Client: The target is the DUF732 domain-containing protein from Rhodococcus hoagii: MALSSDPGALDDAGVACVDALKARYPGDRSPLLRDYTTAVEGSNYATRGYVDVLAVGGMNRYRIVCTTTVSGSDYTSTVSEAEQVPYVVEPEPTYSSQPPPTRNQADVRDAEIAFRAGLVRIDFPGRDNPDLMRRAKNVCRQLDNGDSLTSVGETLRERNPDWSTRQAGQFAGIAIGAFCQEHRGLLPG

The starting minibinder is: MSEEQREQIKDYLRGRIRESFDPSDRRAAKIMLRLIERDPNISLETFKFLFMLQLRRERRLQR

Backbone model:
């Protein structure tokens, strides 16, 4: 069975994983999937990352794997692994009043800031939606896998039917500029 | 709640604002983040109760 690696399919698997996490951590646990990636692994999608849940003592964090199967257009996910790990608070940027972050943390924060700034600069519709950052990283993943910019644009419009061709192009350009500048040569102009 | 718990909850709420697929969830998280920043003595139990109510309110307003 051959599964698609297009960003839309990977996003659908991620959404299915969130649904499975809500079933596993119900009620007032309020699970939040964070810092995850989805890839094709064998005949399934695997989503690997972390889930944060509310608990009696505050926050619990689990390293998780979701396994997602596809039947027609239906994505069904299960949590196949969950291991509790320490909760780590991400540092907030403060101007010149804190020790410098590690190089990897600084690179990630700079890219995310650039992406949000790009969306603000053009007043992109729904720009405060954090799903857009994940979709932007998916643009880069699709390009890293050898897909054309045309395929990226088609995926963006299929998953965001309210977007015009211009808006999909603007989004892809901002995503490439923020997260995968090595692909800048693919952009028109 | 303890300072450690408070910082964890704030980080979690920031994560919800960035990463949640649900717009009502993100709006509720923004409101709760402002609340916890203004009330350093809020208990964890009161926070959980108020967050649940805020989520219900935001979901009703989404219609």
């Amino acid at each position: 069975m051959a599964l698609s690696s297009d960003p839309g399919a990977l996003d659908d698997a991620g959404v299915a994983c969130v649904d499975a996490l809500k079933a596993r951590y119900p009620g007032d646990r309020s699970p939040l999937l964070r810092d995850y990636t989805t890839a094709v692994e064998g005949s399934n999608y695997a989503t690997r990352g972390y889930v944060d849940v509310l608990a009696v003592g505050g926050m619990n964090r689990y390293r998780i794997v979701c396994t997602t199967t596809v039947s027609g257009s239906d994505y069904t996910s299960t949590v196949s692994e969950a291991e509790q790990v320490p909760y780590v608070v991400e540092p907030e940027p403060t101007y010149s009043s804190q020790p410098p972050p590690t190089r990897n943390q600084a690179d990630v924060r700079d890219a995310e800031i650039a992406f949000r700034a790009g969306l603000v600069r053009i007043d992109f519709p729904g720009r405060d939606n954090p799903d857009l950052m994940r979709r932007a990283k998916n643009v880069c993943r699709q390009l890293d896998n050898g897909d054309s910019l045309t395929s990226v644009g088609e995926t963006l419009r299929e998953r965001n039917p309210d977007w015009s061709t211009r808006q999909a192009g603007q989004f892809a350009g901002i995503a490439i500029g923020a997260f995968c500048q090595e692909h800048r040569g693919l952009l028109p102009g | 709640m303890s300072e450690e718990q408070r910082e964890q909850i704030k980080d979690y709420l920031r994560g919800r604002i960035r990463e949640s697929f649900d717009p009502s969830d993100r709006r509720a998280a923004k409101i709760m983040l402002r609340l916890i920043e203004r009330d350093p003595n809020i208990s964890l139990e009161t926070f959980k109760f108020l967050f649940m109510l805020q989520l219900r309110r935001e979901r009703r307003l989404q219609r």

Consultant: Every structure and binding outcome here is predicted, and none is measured.

Client: Gain, loss or no change from the binder mutations K30→Q and F47→E?

Consultant: A large predicted loss. Binder F47 rests against target L54, while binder K30 has no lasting contact, and the candidate cannot be placed reliably. Putting a charge against leucine is the likelier cause, though the mutations are not separated.

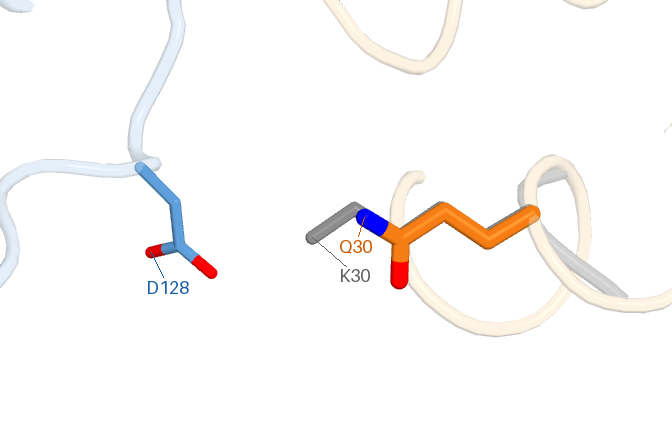
K30→Q with target D128, showing the old side chain in gray, the new one in orange and the target in blue. Throughout, dashed lines are the polar contacts of just the one model drawn; only those that persist from model to model count as bonds in the text.

Client: Determine whether binding rises after D11→E and E19→A.

Consultant: No, predicted binding falls steeply, leaving no dependable pose. Binder D11 forms a salt bridge with target R34 and hydrogen bonds with target Y87 and the E90 backbone, whereas binder E19 only grazes the surface. Glutamate keeps the charge, so its extra length may be what upsets that network.

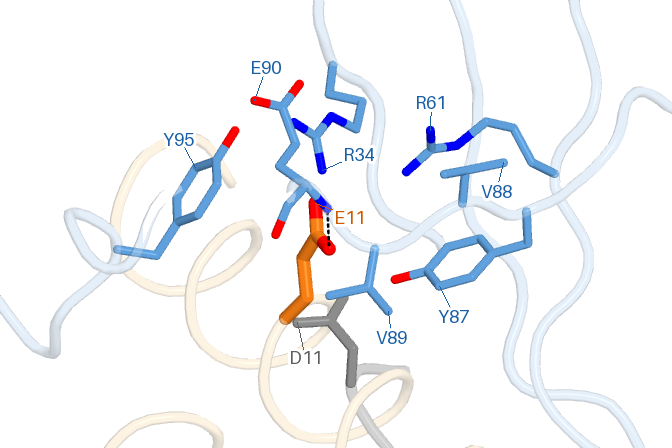
D11→E with target residues including R34, Y87 and E90.

Client: Compared with the running best, does the candidate with D11→N and R18→N bind better?

Consultant: No, predicted binding declines, and the pose is uncertain. Neutral asparagines cannot make the salt bridges from binder D11 to target R34 and from binder R18 to target E90. Either loss could matter.

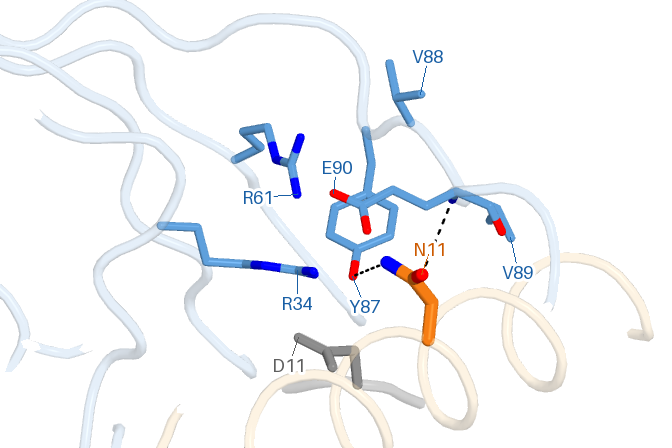
D11→N with target residues including R34, Y87 and E90.

Client: Would L55→Q hurt how this binder sticks?

Consultant: No, it is predicted to help, and it becomes the running best. Binder L55 skims target S30, while glutamine finds no regular partner in the shifted pose. A polar side chain may suit this edge, but the contacts do not explain the gain.

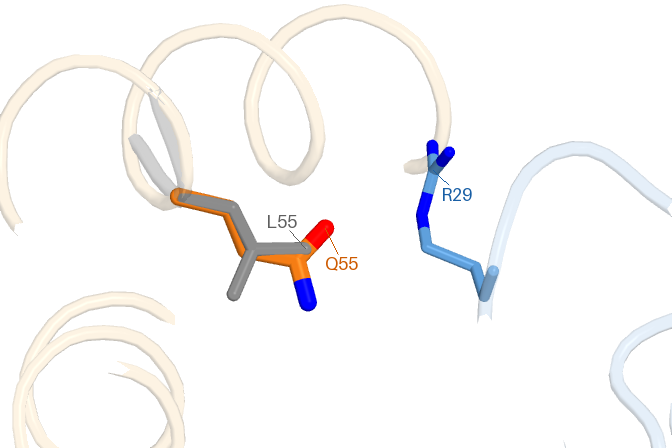
L55→Q with target R29.

Client: Does G15→D make this a weaker binder?

Consultant: Yes, much weaker in the prediction, with no trustworthy pose. Binder G15, in the first helix, lies just against target L32 and R34. Aspartate may crowd that spot or be repelled by nearby target D52 and E90.

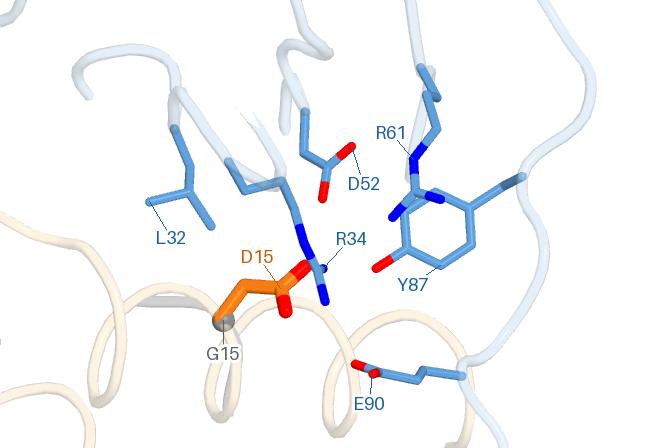
G15→D with target residues including L32, R34, D52 and E90.

Client: I'm worried F21→V might wreck binding. Should I be?

Consultant: Binding is predicted to worsen, yes. Binder F21 reaches from a loop onto the target helix at G14, V15 and V18. Valine keeps no firm contact and the pose moves, probably because it is too short to reach that nonpolar patch.

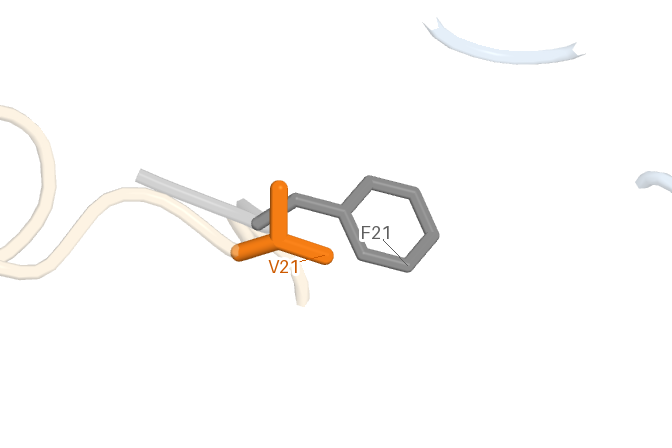
F21→V, with no target residue close enough to draw.

Client: Gain, loss or no change from Q8→R?

Consultant: A large computed loss, with no reliable placement. Binder Q8 nestles against target M59, Y87 and V89, and its backbone hydrogen-bonds to that tyrosine. Arginine may be too long and too charged for these largely nonpolar neighbors.

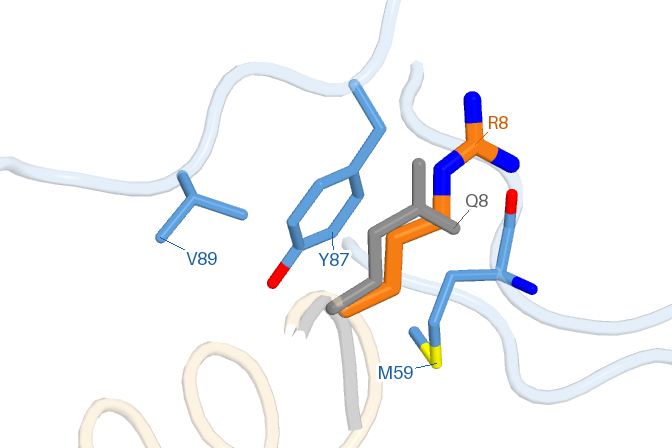
Q8→R with target M59, Y87 and V89.

Client: Determine whether binding rises after E7→D and E19→K.

Consultant: No, it is predicted to fall. Binder position 7 brushes target V89 either way. Binder E19 leans on target R34, but in the shifted pose lysine only grazes target N145. Repulsion from that arginine could outweigh relief from the like charge of target D35, though neither mutation is isolated.

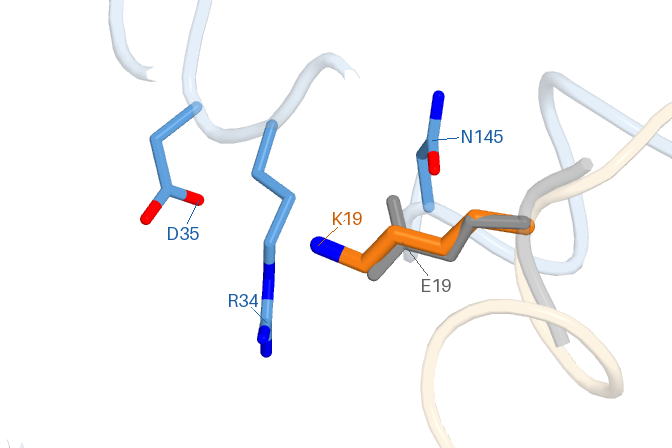
E19→K with target R34, D35 and N145.

Client: Against the running best, do G15→A and K48→R improve binding?

Consultant: Yes, predicted binding improves, and both carry forward. Binder A15 sits against target R34, which glycine hardly reaches. Binder K48 touches target L54, whereas arginine lies along target L54, A55 and V56, hydrogen-bonds to the backbone there and forms a salt bridge with target D28. As the pose adjusts, binder L44 also meets target G58. Either mutation, or both, could account for the gain.

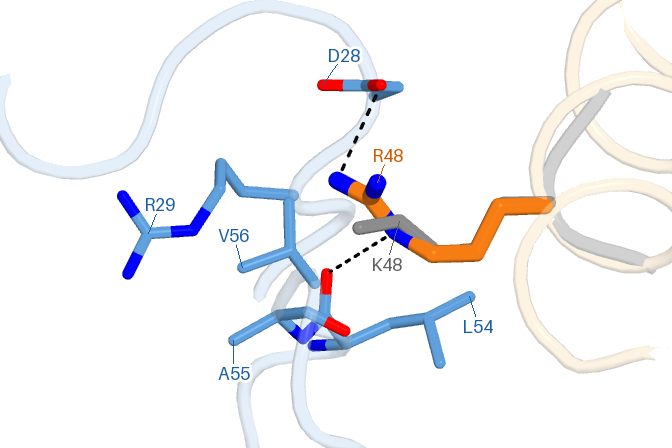
K48→R with target D28, R29, L54, A55 and V56.

Client: Would R26→S and R27→L hurt binding?

Consultant: No, the prediction shows no real effect, so the running best stays. Binder R26 sits near the like charge of target R103, and binder R27 has no regular partner. The pose moves, but neither replacement engages the target.

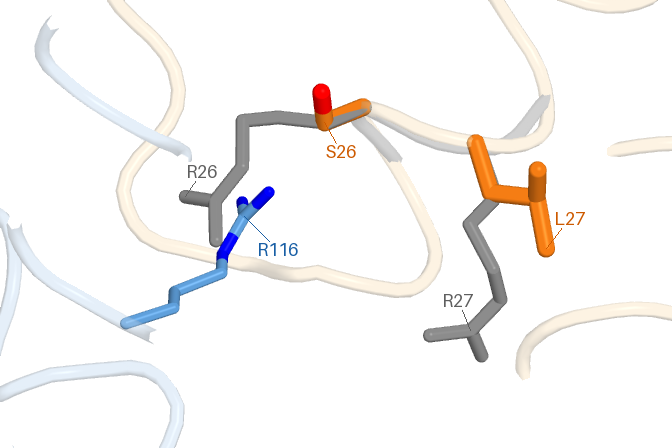
R26→S and R27→L with target R116.

Client: Does I9→P weaken the binder?

Consultant: Yes, predicted binding is far weaker, and no convincing pose remains. Binder I9 fits against target L54 and M59. Proline lacks the backbone NH that a helix relies on, so it probably distorts the first helix as well as this hydrophobic contact.

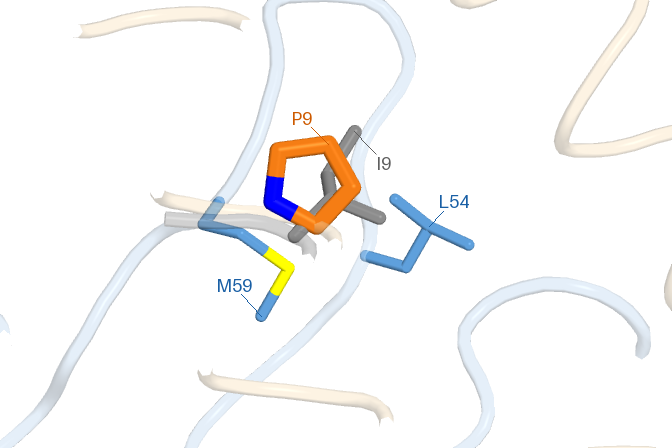
I9→P with target L54 and M59.

Client: Should I worry that D39→Y might wreck binding?

Consultant: No, it seems to leave predicted binding alone, and it is not kept. Although the pose shifts, neither side chain in this binder loop holds a contact with the target.

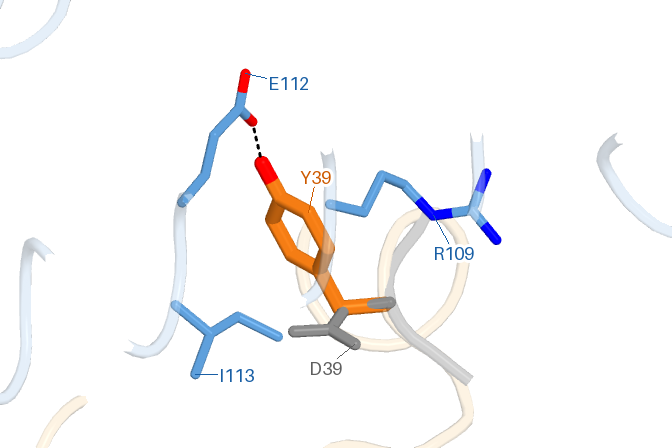
D39→Y with target R109, E112 and I113.

Client: Gain, loss or no change from R16→T?

Consultant: A large predicted gain, making this the running best. Binder R16 hydrogen-bonds to the backbone of target S30 and rests on target L32, while threonine merely brushes that leucine. However, the pose shifts, bringing binder F21 onto target G14 and V15 and binder D22 into a salt bridge with target K22. The smaller side chain may let the neighboring loop settle closer.

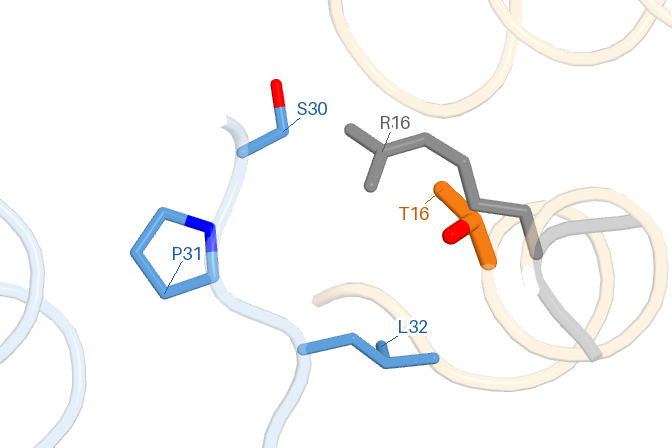
R16→T with target S30, P31 and L32.

Client: Determine whether binding rises after I9→F.

Consultant: No, modelled binding drops sharply. Phenylalanine keeps isoleucine's contacts with target L54 and M59 and adds G58, but the pose moves and binder F21 loses target G14. The ring may be too bulky to let the rest of the interface seat well.

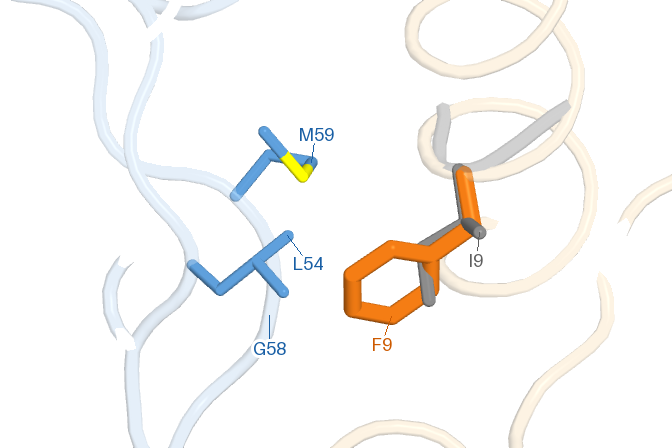
I9→F with target L54, G58 and M59.

Client: Does the candidate with Y12→V and F49→Y improve on the running best?

Consultant: No, predicted binding declines greatly. Valine still touches target L32, D52, M59 and Y87, but binder Y12's hydrogen bonds with target S30 and Y87 disappear. In the altered pose, binder A15 and Q55 also lose target R34 and S30, respectively. Binder position 49 gives up only a glancing contact with target D28, so Y12→V is the likelier cause.

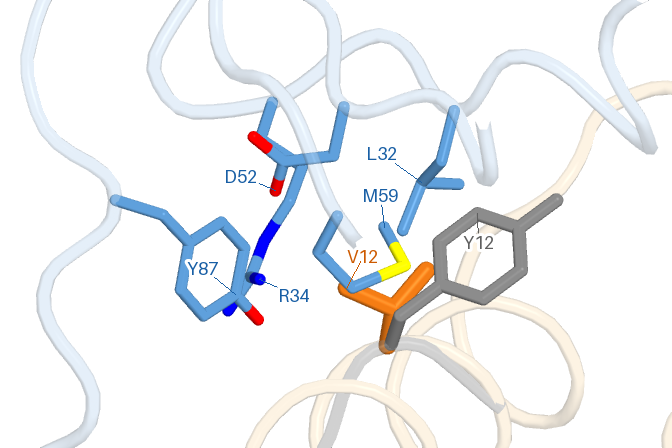
Y12→V with target L32, R34, D52, M59 and Y87.

Client: Would Y12→N and S20→A hurt how it sticks?

Consultant: Yes, they are predicted to hurt badly, and the pose becomes unreliable. Asparagine probably cannot cover target L32, D52 and M59 or reach the S30 backbone as tyrosine does. Binder S20 only skims target L32, though its mutation may contribute.

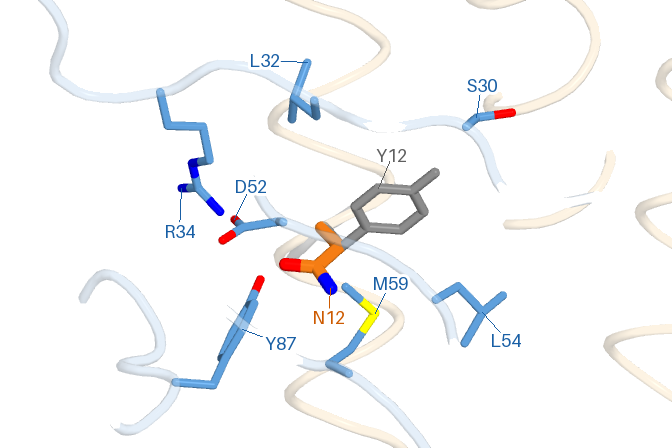
Y12→N with target residues including S30, L32, D52 and M59.

Client: Does M52→I make it a weaker binder?

Consultant: No, predicted binding is about unchanged, and the running best stays. Isoleucine loses methionine's contact with target D28, and binder R48 loses its salt bridge to the same residue, suggesting neither is essential.

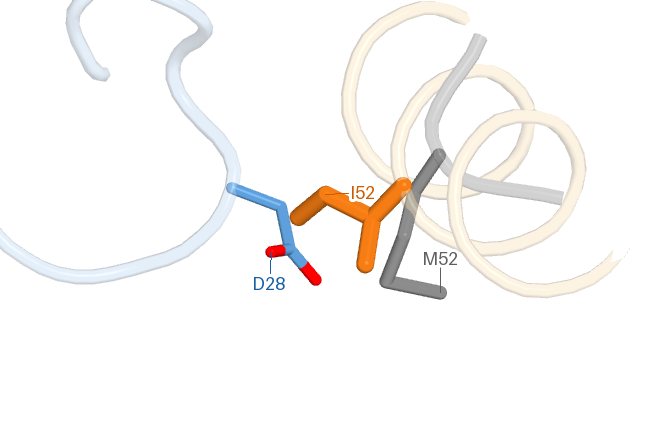
M52→I with target D28.

Client: Which design is best overall?

Consultant: The one carrying G15→A, R16→T, K48→R and L55→Q, with a confidently modelled interface and far better predicted binding than the start: MSEEQREQIKDYLRATIRESFDPSDRRAAKIMLRLIERDPNISLETFRFLFMLQQRRERRLQR

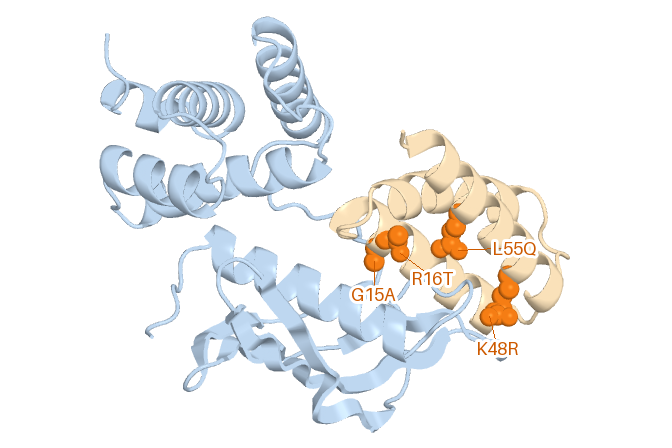
The final complex, with the target in pale blue, the binder in pale orange and the mutated side chains as orange spheres.

Client: What does this target want from a binder?

Consultant: The predictions favor a closely fitted first helix. Binder Q8 and the aliphatic I9 cover the target surface around L54, M59 and Y87. Binder D11 offers a short acid to target R34, and binder Y12 supplies both a ring and hydrogen bonds. A smaller side chain, threonine, is favored at binder position 16, and alanine fits at 15.

Beyond that helix, they favor binder F21's ring on target V15 and V18, with binder D22 near target K22. Binder F47 and F51 give target L54 hydrophobic partners, binder R48 reaches the adjacent target backbone, and polar glutamine suits binder position 55.

On the binder, the predictions disfavor proline or a bulky ring at 9, arginine at 8, aspartate at 15 and a short side chain at 21. Replacing D11, Y12 or F47 also looks costly, although that evidence comes from paired mutations.